User: The target is the EIIB domain of the MurNAc-GlcNAc-specific PTS component EIIBC from Staphylococcus haemolyticus.

Its sequence: QQLAHHILDAVGGIDNVDNIIHCMTRVRLKINNETQVDYPKLKNIEGVLGVIQDERLQIVVGPGTVNEVSAEMVKLSGVQLGE

The starting antibody Fv: VH: EVQLVQSGAEVKKPGASVKVSCKASGYTSDDEPSHWVRQAPGQGLEWIGGIYPLFGSTFYRRKFQGRVTMTADTSTSTVYMELSSLRSEDTAVYYCARAFDDGWYSAYWGQGTLVTVSS VL: DVQVTQSPSSLSASVGDRVTITCRSSESITDSDGNNYLSWYLHKPGKAPQLLIYEGSTRASGVPDRFSGSGSGTDFTLTISSLQPEDFATYYCQQAYGLPVTFGQGTKVEIK

Backbone model:
Amino acid sequence: QQLAHHILDAVGGIDNVDNIIHCMTRVRLKINNETQVDYPKLKNIEGVLGVIQDERLQIVVGPGTVNEVSAEMVKLSGVQLGE
Amino acid sequence: EVQLVQSGAEVKKPGASVKVSCKASGYTSDDEPSHWVRQAPGQGLEWIGGIYPLFGSTFYRRKFQGRVTMTADTSTSTVYMELSSLRSEDTAVYYCARAFDDGWYSAYWGQGTLVTVSS
Amino acid sequence: DVQVTQSPSSLSASVGDRVTITCRSSESITDSDGNNYLSWYLHKPGKAPQLLIYEGSTRASGVPDRFSGSGSGTDFTLTISSLQPEDFATYYCQQAYGLPVTFGQGTKVEIK
Repeated sequence: QQLAHHILDAVGGIDNVDNIIHCMTRVRLKINNETQVDYPKLKNIEGVLGVIQDERLQIVVGPGTVNEVSAEMVKLSGVQLGE
Repeated sequence: EVQLVQSGAEVKKPGASVKVSCKASGYTSDDEPSHWVRQAPGQGLEWIGGIYPLFGSTFYRRKFQGRVTMTADTSTSTVYMELSSLRSEDTAVYYCARAFDDGWYSAYWGQGTLVTVSS
Repeated sequence: DVQVTQSPSSLSASVGDRVTITCRSSESITDSDGNNYLSWYLHKPGKAPQLLIYEGSTRASGVPDRFSGSGSGTDFTLTISSLQPEDFATYYCQQAYGLPVTFGQGTKVEIK
């Protein structure tokens, strides 16, 4: 899915993502190197409703979409769903 | 504790507009969604739409698209729902609601606002 | 759109009875991690609805132990193990797996 590819690219690629979890509307990423995240690019991706930097990088994509996107991101990155 | 306090009851004529407010207090975050649900007399619960206050992103049920506008004022922790071109079937109690996590379920509810549309 | 349908539409019961209400979705609302996007509410006239169960089976804060939720995929159940006088109300299930958010038509639980 193109949304998952765009998110991974904007956050510095698959090597910059330590693990992925999601809730009902958000993908939450543990980022290894914050300086590699392109926040303007990430915020401008069609399908990204908002971005919040916290303990995890939170990417709001909305209900339903989150399930498709998180599954594809796990598939593309090989990163195991975390805790 | 989280509390949602809505504006008072409204009586409107067909074709008018109504704007209902919902002010949050207690532990809430503007990055949590806020949404609106109504119940017409003798009917079940009907979702109208929602908004992410921090982001301004809105989602409306198709039947309300074009008649509903949801906005937020994060400085006052208040969200608004405006419904235009009112009809008698819009008579209902309107509830605002929020989850305690980023979900679209309703953990916290406002007290409800009765909107009566009559000629 | 994901639709949810409750059964029964109404029932009559006595204090102390075990009550079971079902909610069936038009498609699976369980994600690949096993998360269930279903919630249950209690609603009495003149009051705001009250969240009972979220994520299919998790009891909301302050909700008595007699309320439990179970199920996955397309079939979900709310159980009241011993009905109390304050439990006579209308119950709604709700999915939030996808937009629009949809509610079941409601199940009215009446005193026998």

Where does the Fv sit?

Advisor: It covers a loop from His22 to Thr25, strand residues including Arg26, Leu49, Ile52 and Val60, a loop bearing Pro63 and Gly64, and helical Asn67. All structures and outcomes here are computed, with no experimental confirmation. Numbering is sequential along each chain. Binder residues are marked VH or VL, and unmarked residues are the target's. Each candidate is compared with the parent, the best design so far.

User: Tell me if VH S57T+W104Y compromises binding.

Advisor: Yes, predicted binding is compromised. In the parent, VH Trp104 rests against Pro63 and VH Ser57 grazes Leu49. The candidate has no reliable pose, so neither replacement can be singled out.

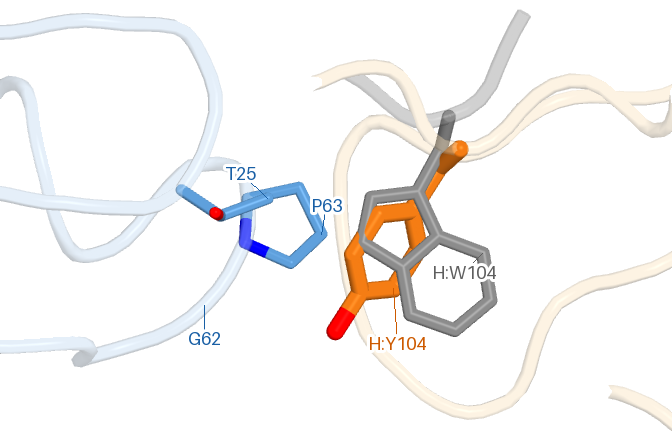
VH W104Y near Thr25 and Pro63, with the old side chain gray, the new one orange and target residues blue. Only one of the repeated predictions is pictured each time, with dashes for its possible hydrogen bonds; the text counts only contacts that most of the models share.

User: Does VH S57T+W104Y with VL D33S strengthen binding?

Advisor: No, predicted binding stays about the same, and the parent stands. VL Asp33 hydrogen-bonds to His22 in the parent. Serine there seems to offset the cost of the VH pair, but the pose is too uncertain to show how.

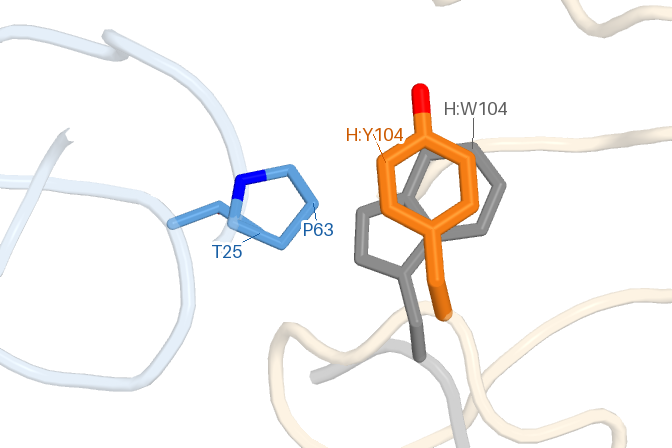
VH W104Y beside Thr25 and Pro63.

User: Would you expect VH D102E + VL Y37W to help engage the target?

Advisor: No, it is expected to hinder engagement. VH Asp102 forms a salt bridge with Arg26 and a hydrogen bond with Thr25, while VL Tyr37 lies against Met24 and hydrogen-bonds to Asn67. Larger side chains may spoil that spacing, though there is no dependable pose to check.

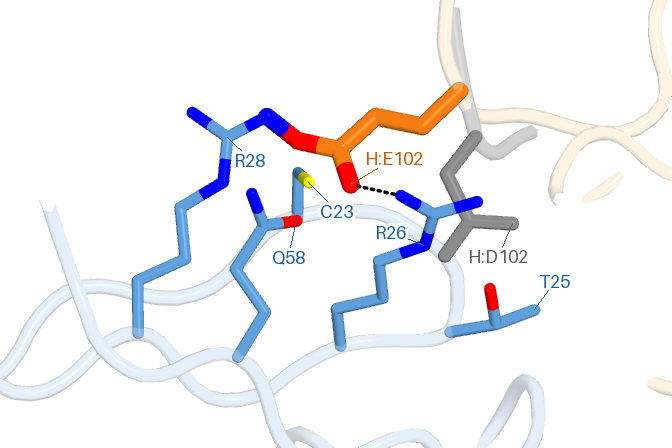
VH D102E among Cys23, Thr25, Arg26 and Arg28.

User: Up, down, or flat: binding after VH D102W with VL N35H+Y97Q?

Advisor: Down, in the prediction. In the parent, VL Asn35 skims His22 and VL Tyr97 hydrogen-bonds to Gly64, backbone to backbone. Tryptophan cannot reproduce the salt bridge from VH Asp102 to Arg26, a plausible cost, but the candidate cannot be placed with confidence.

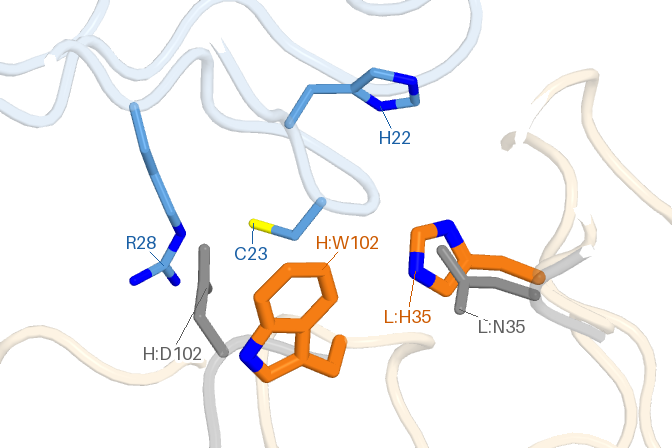
VH D102W and VL N35H near His22, Cys23 and Arg28, with the old binder laid onto the new pose.

User: Does VL D33Y+G98N strengthen or weaken the complex?

Advisor: It strengthens the modelled complex, and this candidate becomes the parent. VL Tyr33 trades the aspartate's hydrogen bond to His22 for packing against His22 and Leu81. VL Asn98, like the glycine before it, only brushes Pro63 and Gly64, and VH Asp102 gains contact with Met24. An aromatic ring covering histidine and leucine is the likelier explanation, although the replacements are not separated.

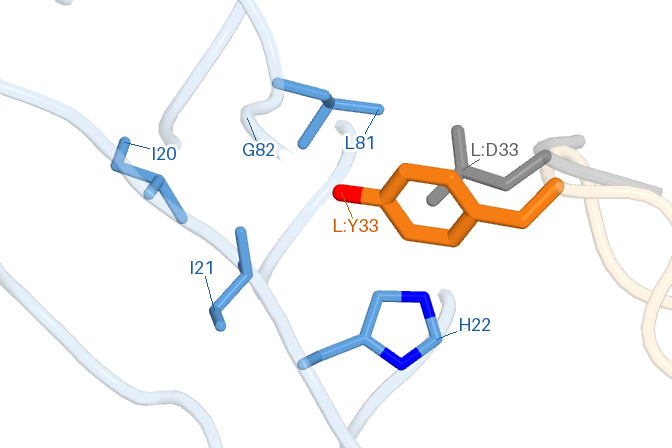
VL D33Y beside His22 and Leu81.

User: Tell me if VL D31Q+A96I compromises binding.

Advisor: No, predicted binding is intact but no better, so the parent stays. VL Gln31 hydrogen-bonds to Asn67 and the Cys23 backbone, where aspartate hardly reaches the target, and VL Ile96 remains at the edge of Pro63. Contacts shift elsewhere, and losses such as the bond from VH Tyr52 to Thr25 may cancel the gains.

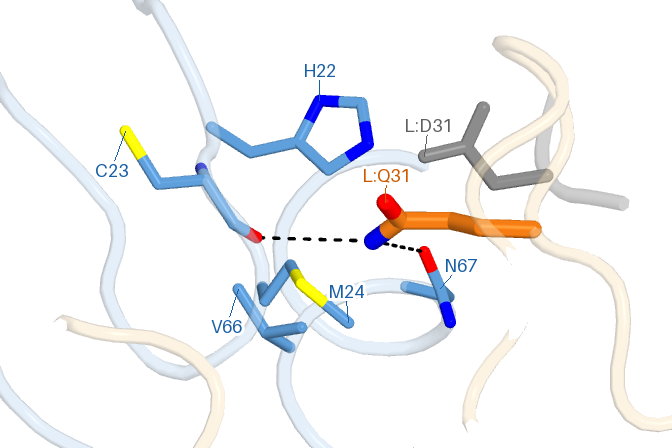
VL D31Q near His22, Cys23 and Asn67.

User: Does VH S34T+G103S with VL G56A strengthen binding?

Advisor: No, predicted binding gets weaker. VH position 34 and VL position 56 make no lasting target contact before or after, and VH Ser103 grazes Met24 but no longer Thr25. Elsewhere, VH Asp102 gains a salt bridge to Arg28 while VH Tyr52 lets go of Thr25 and Leu49. These mixed changes do not clearly explain the decline.

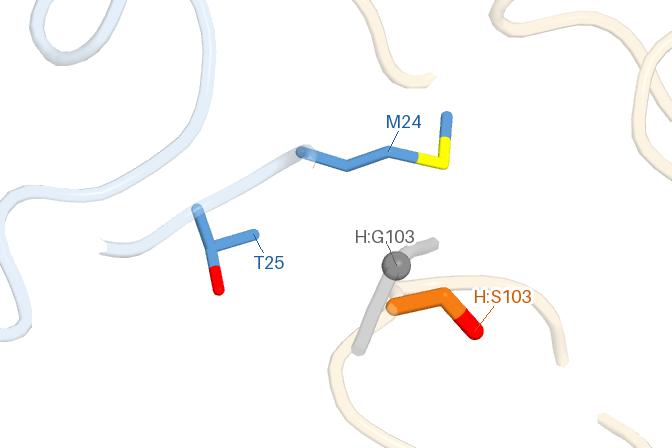
VH G103S beside Met24 and Thr25.

User: Would you expect VH G103S+S106F with VL Y97H to help engagement?

Advisor: Yes, it is predicted to help, and all three replacements pass into the new parent. VH Ser103 only brushes Met24, VH position 106 still makes no steady target contact, and VL His97 keeps the backbone bond to Gly64. VH Ser57 gains a hydrogen bond to the Leu49 backbone, while VH Tyr52 loses its bond to Thr25. The benefit may be indirect, perhaps through the shape of CDR-H3, and no single replacement can take the credit.

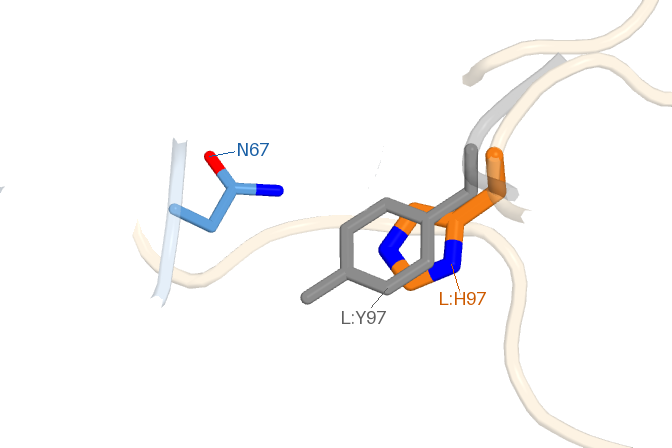
VL Y97H near Asn67.

User: Up, down, or flat: binding after VH Y52M+F55V?

Advisor: Far down, by prediction. The parent's VH Tyr52 and VH Phe55 together cover Val60 and the strand from Leu49 to Ile52. VH Met52 reaches Thr25 and Val60, but VH Val55 retains only Leu49. The pose shifts, and VH Asp31 loses its salt bridge to Arg26. This hydrophobic patch seems to need broad rings, which can lie over the surface left open by Gly50.

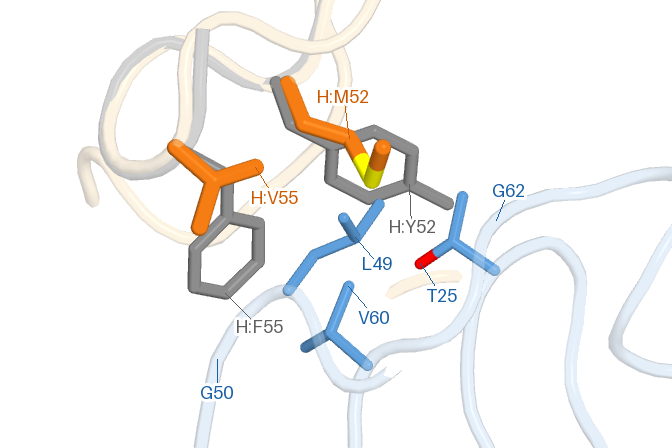
VH Y52M+F55V near Thr25, Leu49, Gly50 and Val60, with the old binder laid onto the new pose.

User: Does VL H97Y strengthen or weaken the complex?

Advisor: It does neither in the prediction, so histidine stays. Both residues bond to Gly64 through the backbone, which probably makes the choice of ring unimportant. This suggests that the earlier gain owes more to VH G103S+S106F.

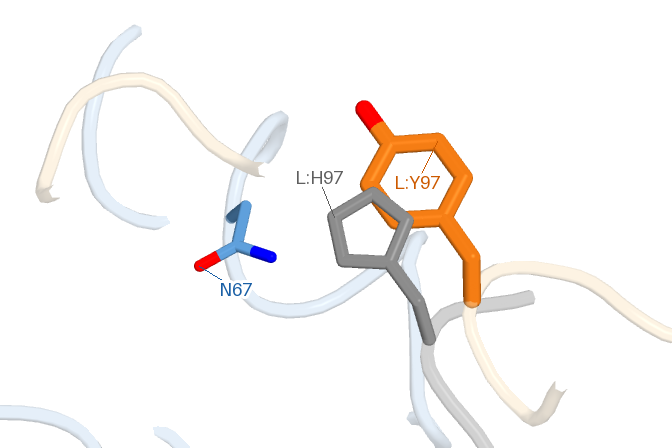
VL H97Y near Asn67.

User: Tell me if VH D102Q+S103F+Y105F compromises binding.

Advisor: Yes, computed binding is compromised. VH Gln102 keeps only the contact with Cys23, giving up the Arg26 salt bridge and the hydrogen bonds to Met24 and Thr25. VH Phe103 settles against Met24 as VH Phe105 leaves it. VH Glu32 picks up Arg26, but that apparently cannot substitute for a carboxylate that also grips the target loop.

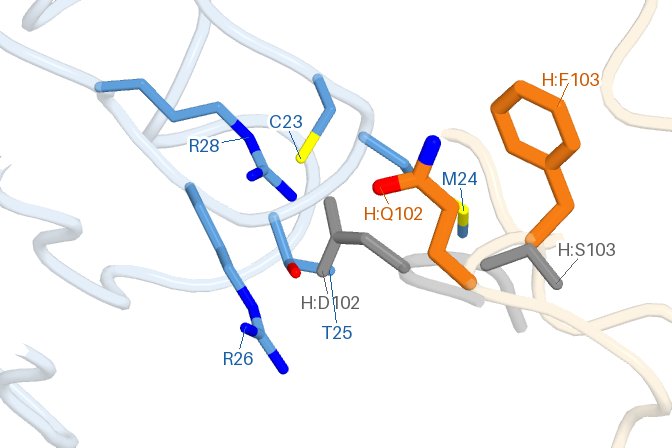
VH D102Q+S103F beside Cys23, Met24, Thr25 and Arg26.

User: Does VH S103E+W104S strengthen binding?

Advisor: No, predicted binding gets much weaker. The parent's VH Trp104 spans Thr25 and Pro63, while VH Ser103 scarcely meets Met24. Losing the large indole could leave that surface uncovered, and a new charge near methionine may add to the cost. No trustworthy pose emerges to support either idea.

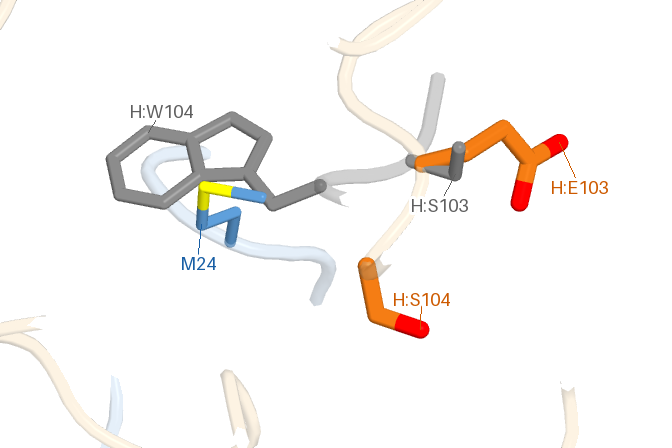
VH S103E+W104S near Met24, with the old binder laid onto the new pose.

User: Would you expect VH S57Y to help engagement?

Advisor: No, it is expected to hinder engagement severely. VH Ser57 tucks against Leu49 and hydrogen-bonds to its backbone. Tyrosine carries its hydroxyl much farther out and is probably too bulky for the spot, though its own placement is unresolved.

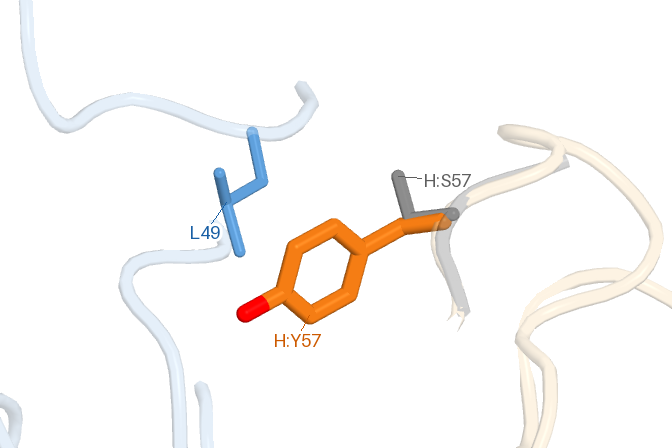
VH S57Y beside Leu49, with the old binder laid onto the new pose.

User: Up, down, or flat: binding after VH S34T?

Advisor: Up, as modelled, making this the parent. Neither side chain steadily touches the target. VH Asp102, however, gains a salt bridge to Arg28 while giving up its bonds to the Met24 and Thr25 backbone, so the extra methyl may adjust how the loops sit. The earlier decline with VH S34T may therefore reflect VL G56A or the different background.

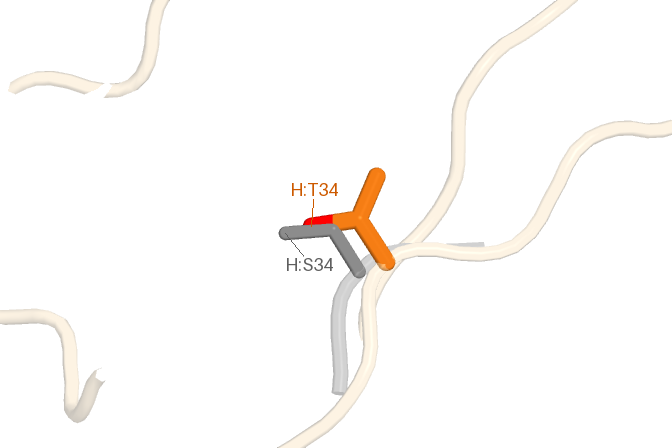
VH S34T, with no target residue close enough to draw.

User: Does VH F100G+Y105D strengthen or weaken the complex?

Advisor: Neither, according to the prediction, and the parent is kept. VH position 100 has no stable target contact either way, and VH Asp105 loses the tyrosine's packing against Met24. VH Asp102 exchanges Arg28 for bonds to the loop backbone, and VH Glu32 pairs with Arg26, which may compensate.

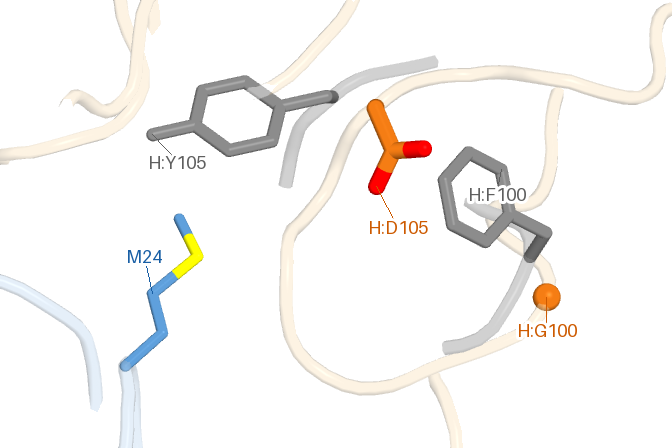
VH F100G+Y105D with Met24.

User: Tell me if VH F106S with VL Y33D+H97Y compromises binding.

Advisor: Yes, predicted binding is badly compromised. VL Asp33 hydrogen-bonds to His22 and still touches Leu81, but it lacks the ring and lies against Glu83, where like charges may repel. VL Tyr97 keeps the Gly64 bond and adds contact with Asn67. VH position 106 remains without steady contact, yet VH Asp102 loses Arg28 and VH Tyr105 loses Met24. Since VL H97Y alone is neutral in an earlier parent, the other two reversions are the likelier causes.

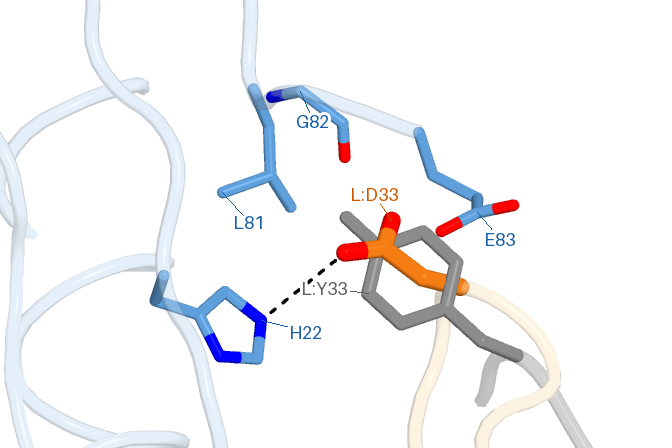
VL Y33D near His22, Leu81 and Glu83.

User: Which design is best overall?

Advisor: The one carrying VH S34T+G103S+S106F and VL D33Y+Y97H+G98N. Its predicted binding is far better than the starting design's, and its interface is modelled with moderate confidence.

Its sequence: VH: EVQLVQSGAEVKKPGASVKVSCKASGYTSDDEPTHWVRQAPGQGLEWIGGIYPLFGSTFYRRKFQGRVTMTADTSTSTVYMELSSLRSEDTAVYYCARAFDDSWYFAYWGQGTLVTVSS VL: DVQVTQSPSSLSASVGDRVTITCRSSESITDSYGNNYLSWYLHKPGKAPQLLIYEGSTRASGVPDRFSGSGSGTDFTLTISSLQPEDFATYYCQQAHNLPVTFGQGTKVEIK

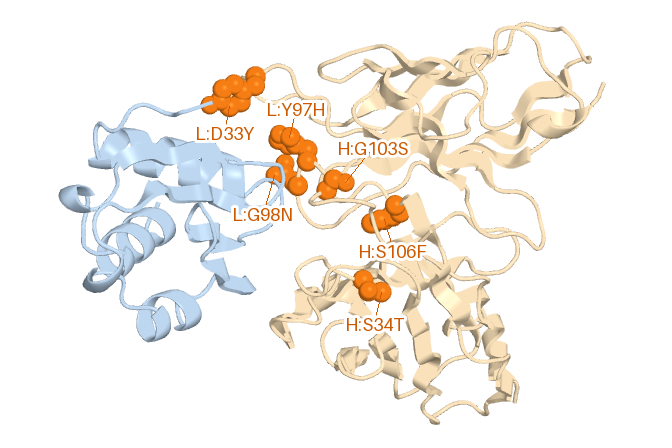
The whole final complex, with the target pale blue, the binder pale orange and side chains that differ from the start as orange spheres.

User: What does this target want from a binder?

Advisor: The predictions favor a short acidic side chain flanked by aromatic packing. VH Asp102 meets Thr25, Arg26 and Arg28, with VH Asp31 also pairing with Arg26. VH Tyr52 and VH Phe55 cover the hydrophobic strands, VH Trp104 covers Thr25 and Pro63, and VL Tyr33 covers His22 and Leu81. A small serine at VH position 57 suits the Leu49 backbone, while VL position 97 accepts histidine or tyrosine. VH Thr34, and possibly VH Phe106, appear to help indirectly.

They disfavor tyrosine at VH position 57. They also disfavor candidates that replace VH Asp102, strip the rings from VH positions 52, 55 or 104, or return aspartate to VL position 33, although those lessons come from combined replacements.